User: The target is a translation initiation factor IF-2 domain-containing protein from Tetrapoda: MGDISETDISLAETFNGVVFGFSVKANESIKRLAAKKGIKIKLHNVIYKLIEDLKEELNSRLPPAMVENTIGEASVLDIFSVTVGKTKIPVAGCRVQKGLLDKKMKFKLIRNGDVIWKGYLSSLKHHKDDVQVIKMGMDCGLSLDKNIEFNIGDEIICYEEKEVQQTTSWDPGF

The starting antibody Fv, numbered sequentially along each chain, is: VH: EVQLVESGGGLVKPGGSLKLSCAASGFTIRTYETSWVRQSPEKRLEWVATISMGGGDTYYPDSVKGRFTISRDNAKNTLYLQMSSLRSDDTAIYYCTRESEDSHALEYWGQGTILTVSS VL: DIVVTQSPKFMSTSAGDRVSITCKARQDFNGTFNWYQQKPGQSPKLLIYRASNRHTGVPDRFTGSGSGTDFTLTISSVQSEDVADYFCQQHFLDILTFGAGTKLELK

In silico complex, binder last:
């Protein structure tokens, strides 16, 4: 229940912590010491503000989570192969069922509910022309960055990954 | 916290056989493509085997095809390389590697295990 | 056959210099190109994936560039900790092909 001391700053420095004070003070020498060491001091006289500030600090220390955001979906309707040098490349004839396929985005192949491949397209074509984007309702030919044989009925999902900030559900019960 | 730890290297005479192991931790081996890559005494890197995400497909370069077999035990989270008909030019450090989920770059490498094939 | 030609084989430079290492693929398979660093006594580490994307923790001084058949790793200001062997790698379908490597030393 004392004002913030040099010992409090040293302890925070040791554990990379933040000093919270409720109805206490930090004199100018303590503030300068904390600033020199890169230690935050957060003082409050209203308990609800302390709780809000503490929750924000806890949330900022959580690692970000990654989620997939679907951009488009296509169905494999036909199967081809092309030979490049000595290598036979599988090609899927697809129809975009939802959204769009953008060659710069990430893709996954779904078979019977299972993800059997993730990666990038090696090629995306419409009527033999290389294209960047294929929209809903259009046909395309595509190949993958791995040698995966297609089945008719396979699903091609175009997606991106986004970071989202995680939050705590801590409740102090005051 | 992804770790790959190879073991089973040693000294073998030409024509011999050896099985390498790679214990994986920090991830589930069946959800990634994993590979063996070797490094010769001249520091040349050479890919030698890959096993697909589901484990149904295996791939090898011509240099080892028919002599090396990649496999894994999903319950033990362990990758294997069975080598037979060993030659002196198979002498190398053998690395266990894991591809990134979607870029297929070799994102994680073990410390390697040494195979020496000599009379 | 997939062939990747890496040059130079050896490079001696001064700290702070800008250096470039090149890899040439024999054909444009529209595959991925990756770069690896191997410091003395260590395993290789991923530097650059898909030609130009830095792997997590790789300093900004490492830049990958190129497309088609010609790919370049550039170190904008060489540091002492950059003394290593550098390898490019083409990934095309199920085939992984490494360049012969470039040894970077400081004078």
């Amino acid at each position: 229940m004392g004002d913030i001391s040099e010992t409090d700053i040293s302890l925070a420095e040791t554990f990379n912590g933040v000093v919270f004070g409720f109805s206490v003070k930090a004199n100018e020498s303590i503030k300068r010491l904390a600033a020199k060491k890169g230690i935050k001091i957060k003082l409050h006289n209203v308990i609800y503000k302390l709780i809000e500030d503490l929750k924000e600090e806890l949330n900022s220390r959580l690692p970000p989570a990654m989620v997939e955001n679907t951009i488009g979906e296509a169905s494999v309707l036909d199967i081809f192969s092309v030979t490049v040098g000595k290598t036979k490349i599988p090609v899927a004839g697809c129809r975009v069922q939802k959204g769009l396929l953008d060659k710069k985005m990430k893709f996954k192949l779904i078979r019977n509910g299972d993800v059997i491949w993730k990666g990038y397209l090696s090629s995306l074509k419409h009527h033999k022309d290389d294209v960047q984007v294929i929209k809903m309702g259009m046909d395309c030919g595509l190949s993958l960055d791995k040698n995966i044989e297609f089945n008719i009925g396979d699903e091609i999902i175009c997606y991106e990954e986004k970071e989202v900030q995680q939050t705590t559900s801590w409740d102090p019960g005051f | 916290e992804v770790q790959l730890v190879e073991s089973g290297g040693g000294l073998v005479k030409p024509g011999g056989s050896l099985k390498l192991s790679c214990a994986a931790s920090g991830f589930t081996i069946r959800t990634y493509e994993t590979s063996w890559v070797r490094q010769s005494p001249e520091k040349r890197l050479e890919w030698v085997a890959t096993i697909s995400m589901g484990g149904g497909d295996t791939y090898y370069p011509d240099s080892v095809k028919g002599r090396f077999t990649i496999s894994r035990d999903n319950a033990k989270n362990t990758l294997y390389l069975q080598m037979s008909s060993l030659r002196s030019d198979d002498t190398a450090i053998y690395y266990c590697t894991r591809e990134s989920e979607d870029s297929h770059a070799l994102e994680y490498w073990g410390q390697g295990t040494i195979l020496t094939v000599s009379s | 056959d997939i062939v990747v030609t890496q040059s130079p084989k050896f490079m001696s430079t001064s700290a702070g210099d800008r250096v470039s290492i090149t890899c040439k693929a024999r054909q444009d398979f529209n595959g991925t190109f990756n770069w690896y660093q191997q410091k003395p006594g260590q395993s290789p580490k991923l530097l650059i994936y898909r030609a130009s994307n830095r792997h997590t923790g790789v300093p900004d001084r490492f830049t990958g560039s190129g497309s088609g058949t010609d790919f370049t790793l550039t170190i904008s200001s060489v540091q002492s900790e950059d003394v290593a062997d550098y390898f490019c790698q083409q990934h095309f379908l199920d085939i992984l092909t490494f360049g012969a490597g470039t040894k970077l030393e400081l004078k």

Expert: All structures and binding effects discussed here come from computation, and none is an experimental result.

User: What does VH D102S, in CDR-H3, do?

Expert: It is predicted to be beneficial and gives the new working design. VH D102 forms a salt bridge with target K106 and rests against K118, but it also lies near the acidic E161. Serine keeps only the packing against K106. Removing the repulsion may be worth more than the lost bridge.

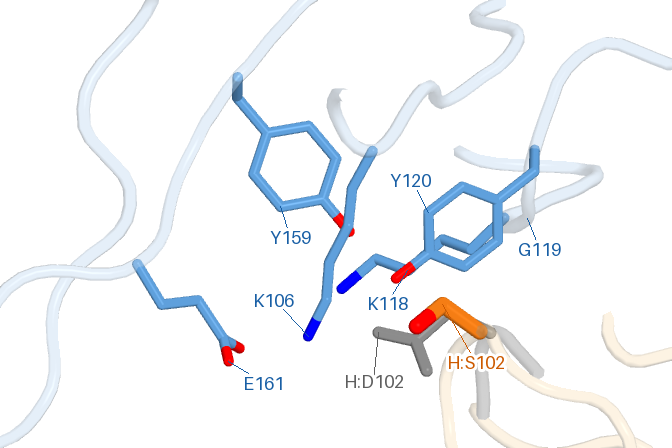
VH D102S near target K106, K118 and E161, with the old side chain gray, the new one orange and target residues blue. In every panel, a dashed line is a polar contact in that particular model; the discussion ignores those that don't recur across predictions.

User: What about its neighbor, with VH E101I?

Expert: The prediction is deleterious, so VH E101 stays. The glutamate pairs with target K118, despite sitting near E68 and E161. Isoleucine still touches K118 but cannot pair with its charge, and VH H104 loses its hydrogen bond to that residue's backbone. Here the salt bridge seems to outweigh the repulsion.

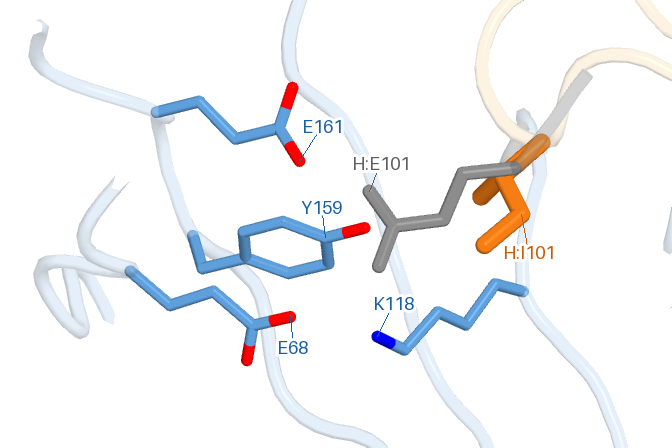
VH E101I beside target E68, K118 and E161.

User: How does VH H104S fare?

Expert: This candidate is predicted to be strongly deleterious and is dropped. The CDR-H3 histidine hydrogen-bonds to target D145 and the K118 backbone while leaning on K146. With serine, the complex cannot be modelled reliably, perhaps because the side chain is too short to span these partners.

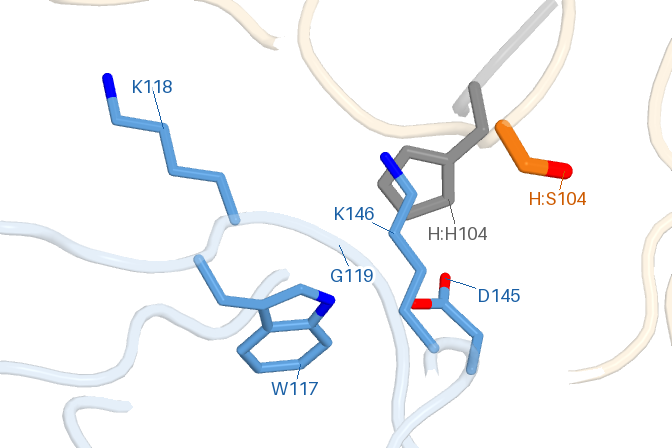
VH H104S with target K118, D145 and K146.

User: And VL L93M, in CDR-L3?

Expert: It comes out neutral in the predictions, leaving the working design unchanged. Leucine lies against target K146 and N147. Methionine does the same and also reaches I89, without evident gain.

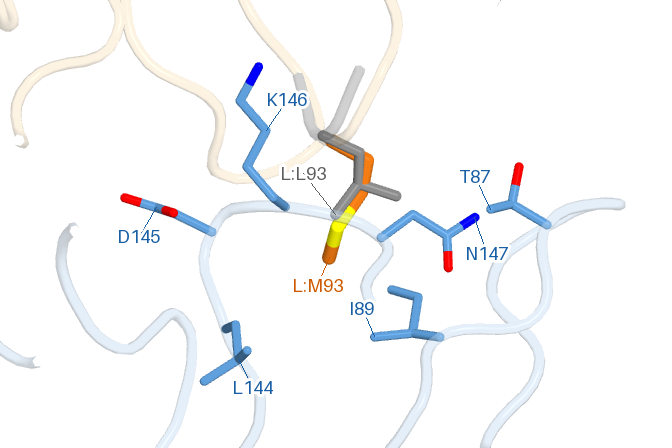
VL L93M among target I89, K146 and N147.

User: What if that position turns polar, with VL L93Q?

Expert: The predicted effect is again neutral, and leucine is retained. Glutamine packs like methionine and adds hydrogen bonds to the backbone of target L144 and N147, while VL F92 gains contact with I89. The cost of taking an amide out of water may cancel these gains.

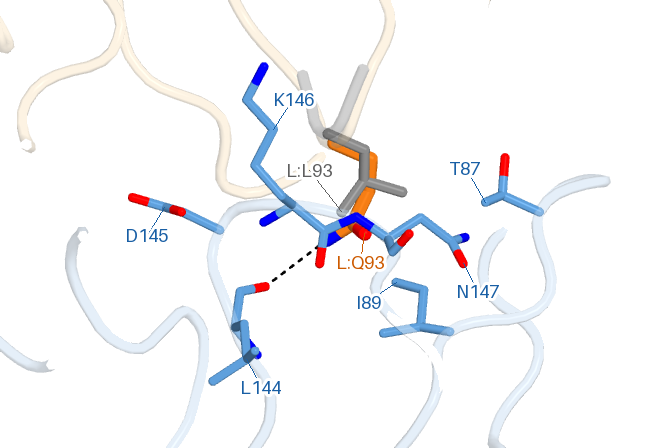
VL L93Q with target I89, L144, K146 and N147.

User: What happens when VH E33A and VH H104T come together?

Expert: The pair is predicted to be strongly deleterious, and neither is kept. Alanine cannot make the salt bridge from VH E33, in CDR-H1, to target K146, and threonine lacks the histidine's reach toward K118 and D145. No dependable binding mode emerges. The effects cannot be separated, although the serine result suggests that losing histidine could suffice.

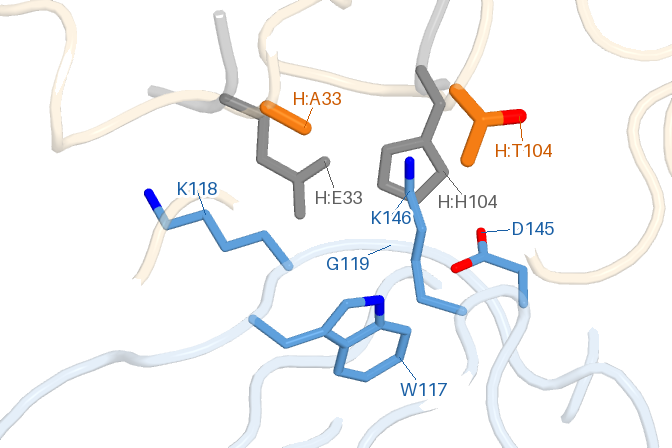
VH E33A and H104T around target K118, D145 and K146.

User: How about reversing a charge with VH E101K?

Expert: A strongly deleterious effect is predicted, so the glutamate remains. Lysine might seem to suit target E68 and E161, but it replaces the salt bridge to K118 with a probable repulsion. The antibody's placement becomes too uncertain to describe new contacts.

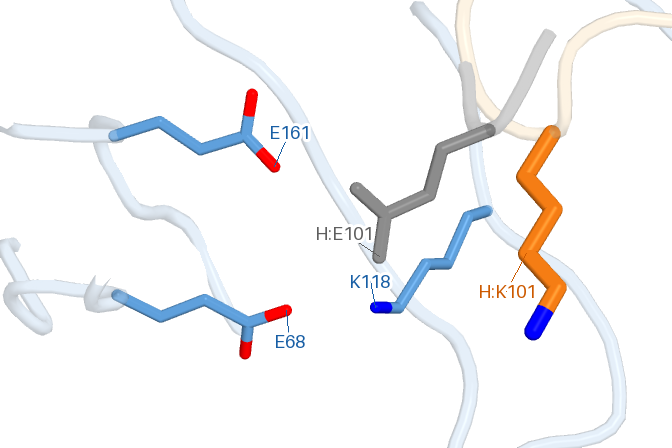
VH E101K near target E68, K118 and E161.

User: And an aromatic residue there, VH E101W?

Expert: That too is predicted to be strongly deleterious and is set aside. The complex is again poorly defined. Like isoleucine, tryptophan gives up the charge pairing with target K118, and its bulk may be an added burden.

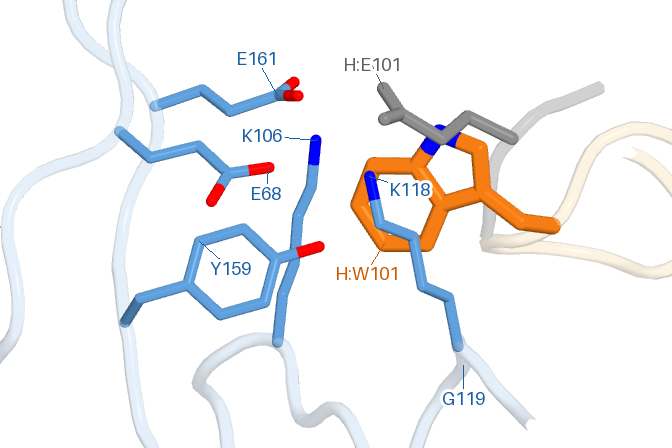
VH E101W with target E68, K106, K118 and E161.

User: What does VH E101D give?

Expert: This substitution is predicted to be neutral, and the working design keeps glutamate. Aspartate preserves the packing and salt bridge with target K118 and is clear of E68, though still near E161. Negative charge appears to matter more here than exact length.

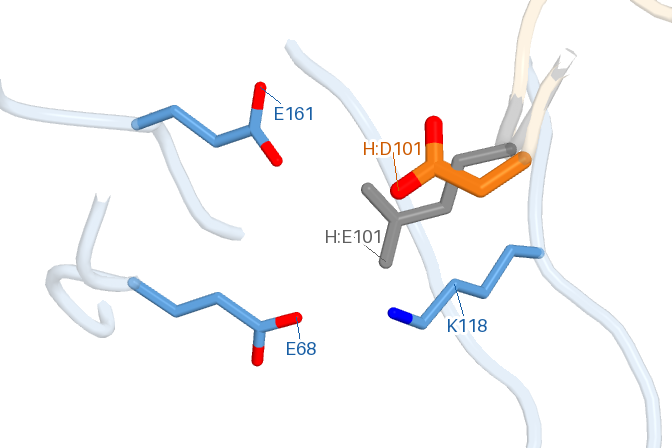
VH E101D beside target E68, K118 and E161.

User: What is the effect of VL R50Y, in CDR-L2?

Expert: The predictions mark it as strongly deleterious, so arginine stays. VL R50 lies against target Y120, and with tyrosine no trustworthy arrangement is found. Arginine's cationic group may suit the aromatic ring, but that contact alone hardly explains so large a loss.

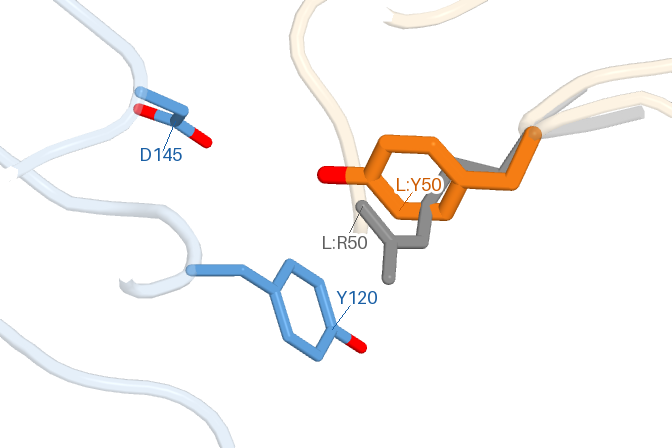
VL R50Y near target Y120 and D145.

User: How does VL L93G compare?

Expert: Glycine is predicted to be deleterious and is not adopted. Where leucine packs against target K146 and N147, it only grazes that loop. VL H91 gains a hydrogen bond to the target D145 backbone, and VL F92 meets target T87 and I89, but these apparently cannot replace the missing side chain.

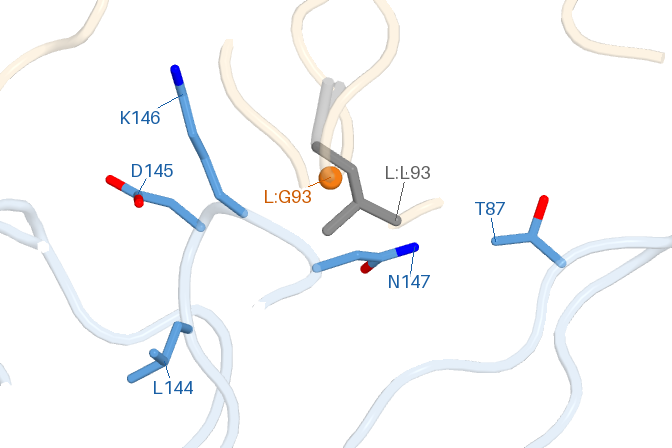
VL L93G with target T87, D145, K146 and N147.

User: What about VL R50K together with VL L93E?

Expert: This candidate is predicted to be deleterious, and the working design stands. Lysine does not maintain arginine's contact with target Y120, while glutamate, in place of leucine, merely brushes T87 and N147. The antibody shifts: VH T31, G54 and E101 find new polar contacts with target K118, V115 and K106, respectively, but VH S102 leaves K106 and VL H91 leaves K146. Either substitution could be responsible.

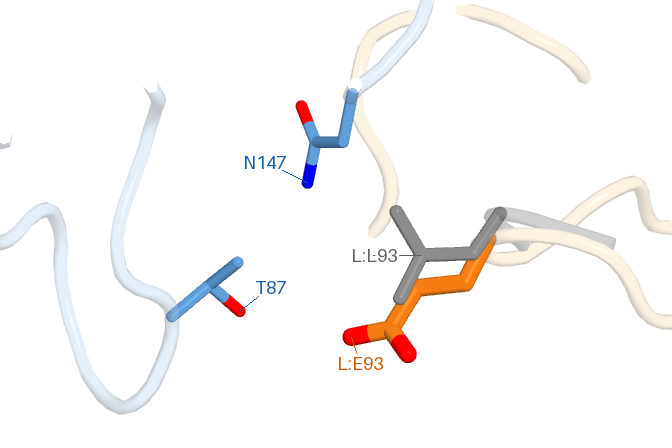
VL L93E near target T87 and N147, with the old binder laid onto the new pose.

User: What does VH E33D do?

Expert: It is predicted to be beneficial and joins VH D102S in the working design. Aspartate keeps the salt bridge to target K146 but loses glutamate's packing against it. The contacts do not explain the gain, though a shorter side chain may give up less flexibility on pairing.

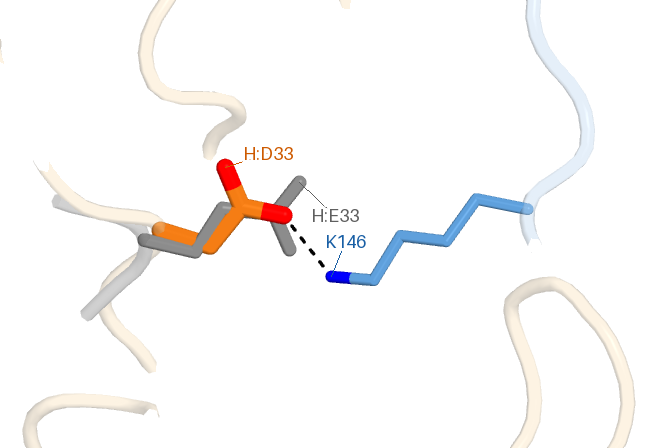
VH E33D facing target K146.

User: And VH G54A with VL L93F?

Expert: Together they are predicted to be beneficial, and both are carried forward. In CDR-H2, glycine only skims target I116, whereas alanine settles against D114. Phenylalanine retains leucine's contacts with target K146 and N147 and extends to I89, S122 and D145. Broader packing plausibly helps, but neither substitution appears alone, so the credit cannot be assigned.

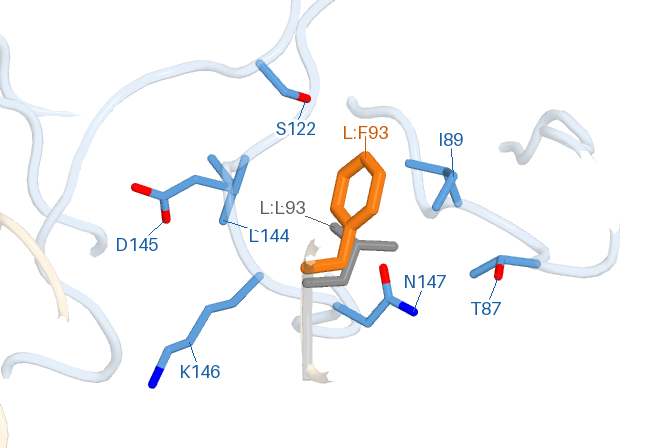
VL L93F among target I89, S122, D145, K146 and N147.

User: Which design is best overall?

Expert: The one with VH E33D, G54A and D102S plus VL L93F. It is predicted to be far better than the start, with a confidently modelled interface: VH: EVQLVESGGGLVKPGGSLKLSCAASGFTIRTYDTSWVRQSPEKRLEWVATISMAGGDTYYPDSVKGRFTISRDNAKNTLYLQMSSLRSDDTAIYYCTRESESSHALEYWGQGTILTVSS VL: DIVVTQSPKFMSTSAGDRVSITCKARQDFNGTFNWYQQKPGQSPKLLIYRASNRHTGVPDRFTGSGSGTDFTLTISSVQSEDVADYFCQQHFFDILTFGAGTKLELK

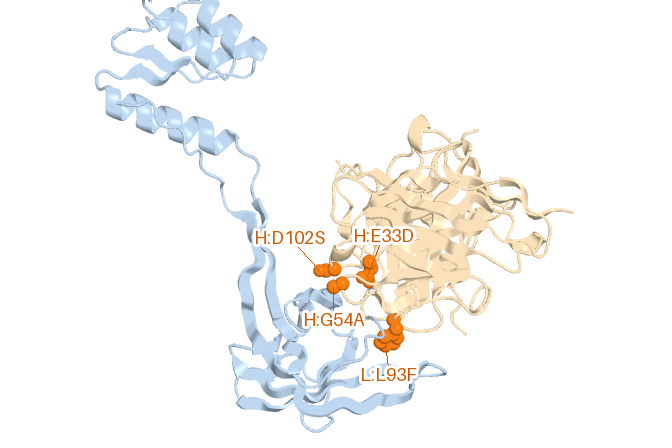
The whole final complex, with the target pale blue, the binder pale orange and side chains that differ from the start as orange spheres.

User: What does this target want from a binder?

Expert: The predictions favor acidic partners for target K146 and K118. VH D33 and E99 pair with K146, while VH position 101 meets K118 with either glutamate or aspartate. They also favor histidine at VH 104, linking target D145 to the K118 backbone, and arginine at VL 50 against target Y120. At VH 102, near target E161, serine is preferred to aspartate.

VL 93 appears to need a sizeable uncharged side chain against target K146 and N147, and the best design combines phenylalanine there with alanine at VH 54. The predictions argue against hydrophobic or positive residues at VH 101, small replacements for VH H104, tyrosine at VL 50 and glycine at VL 93.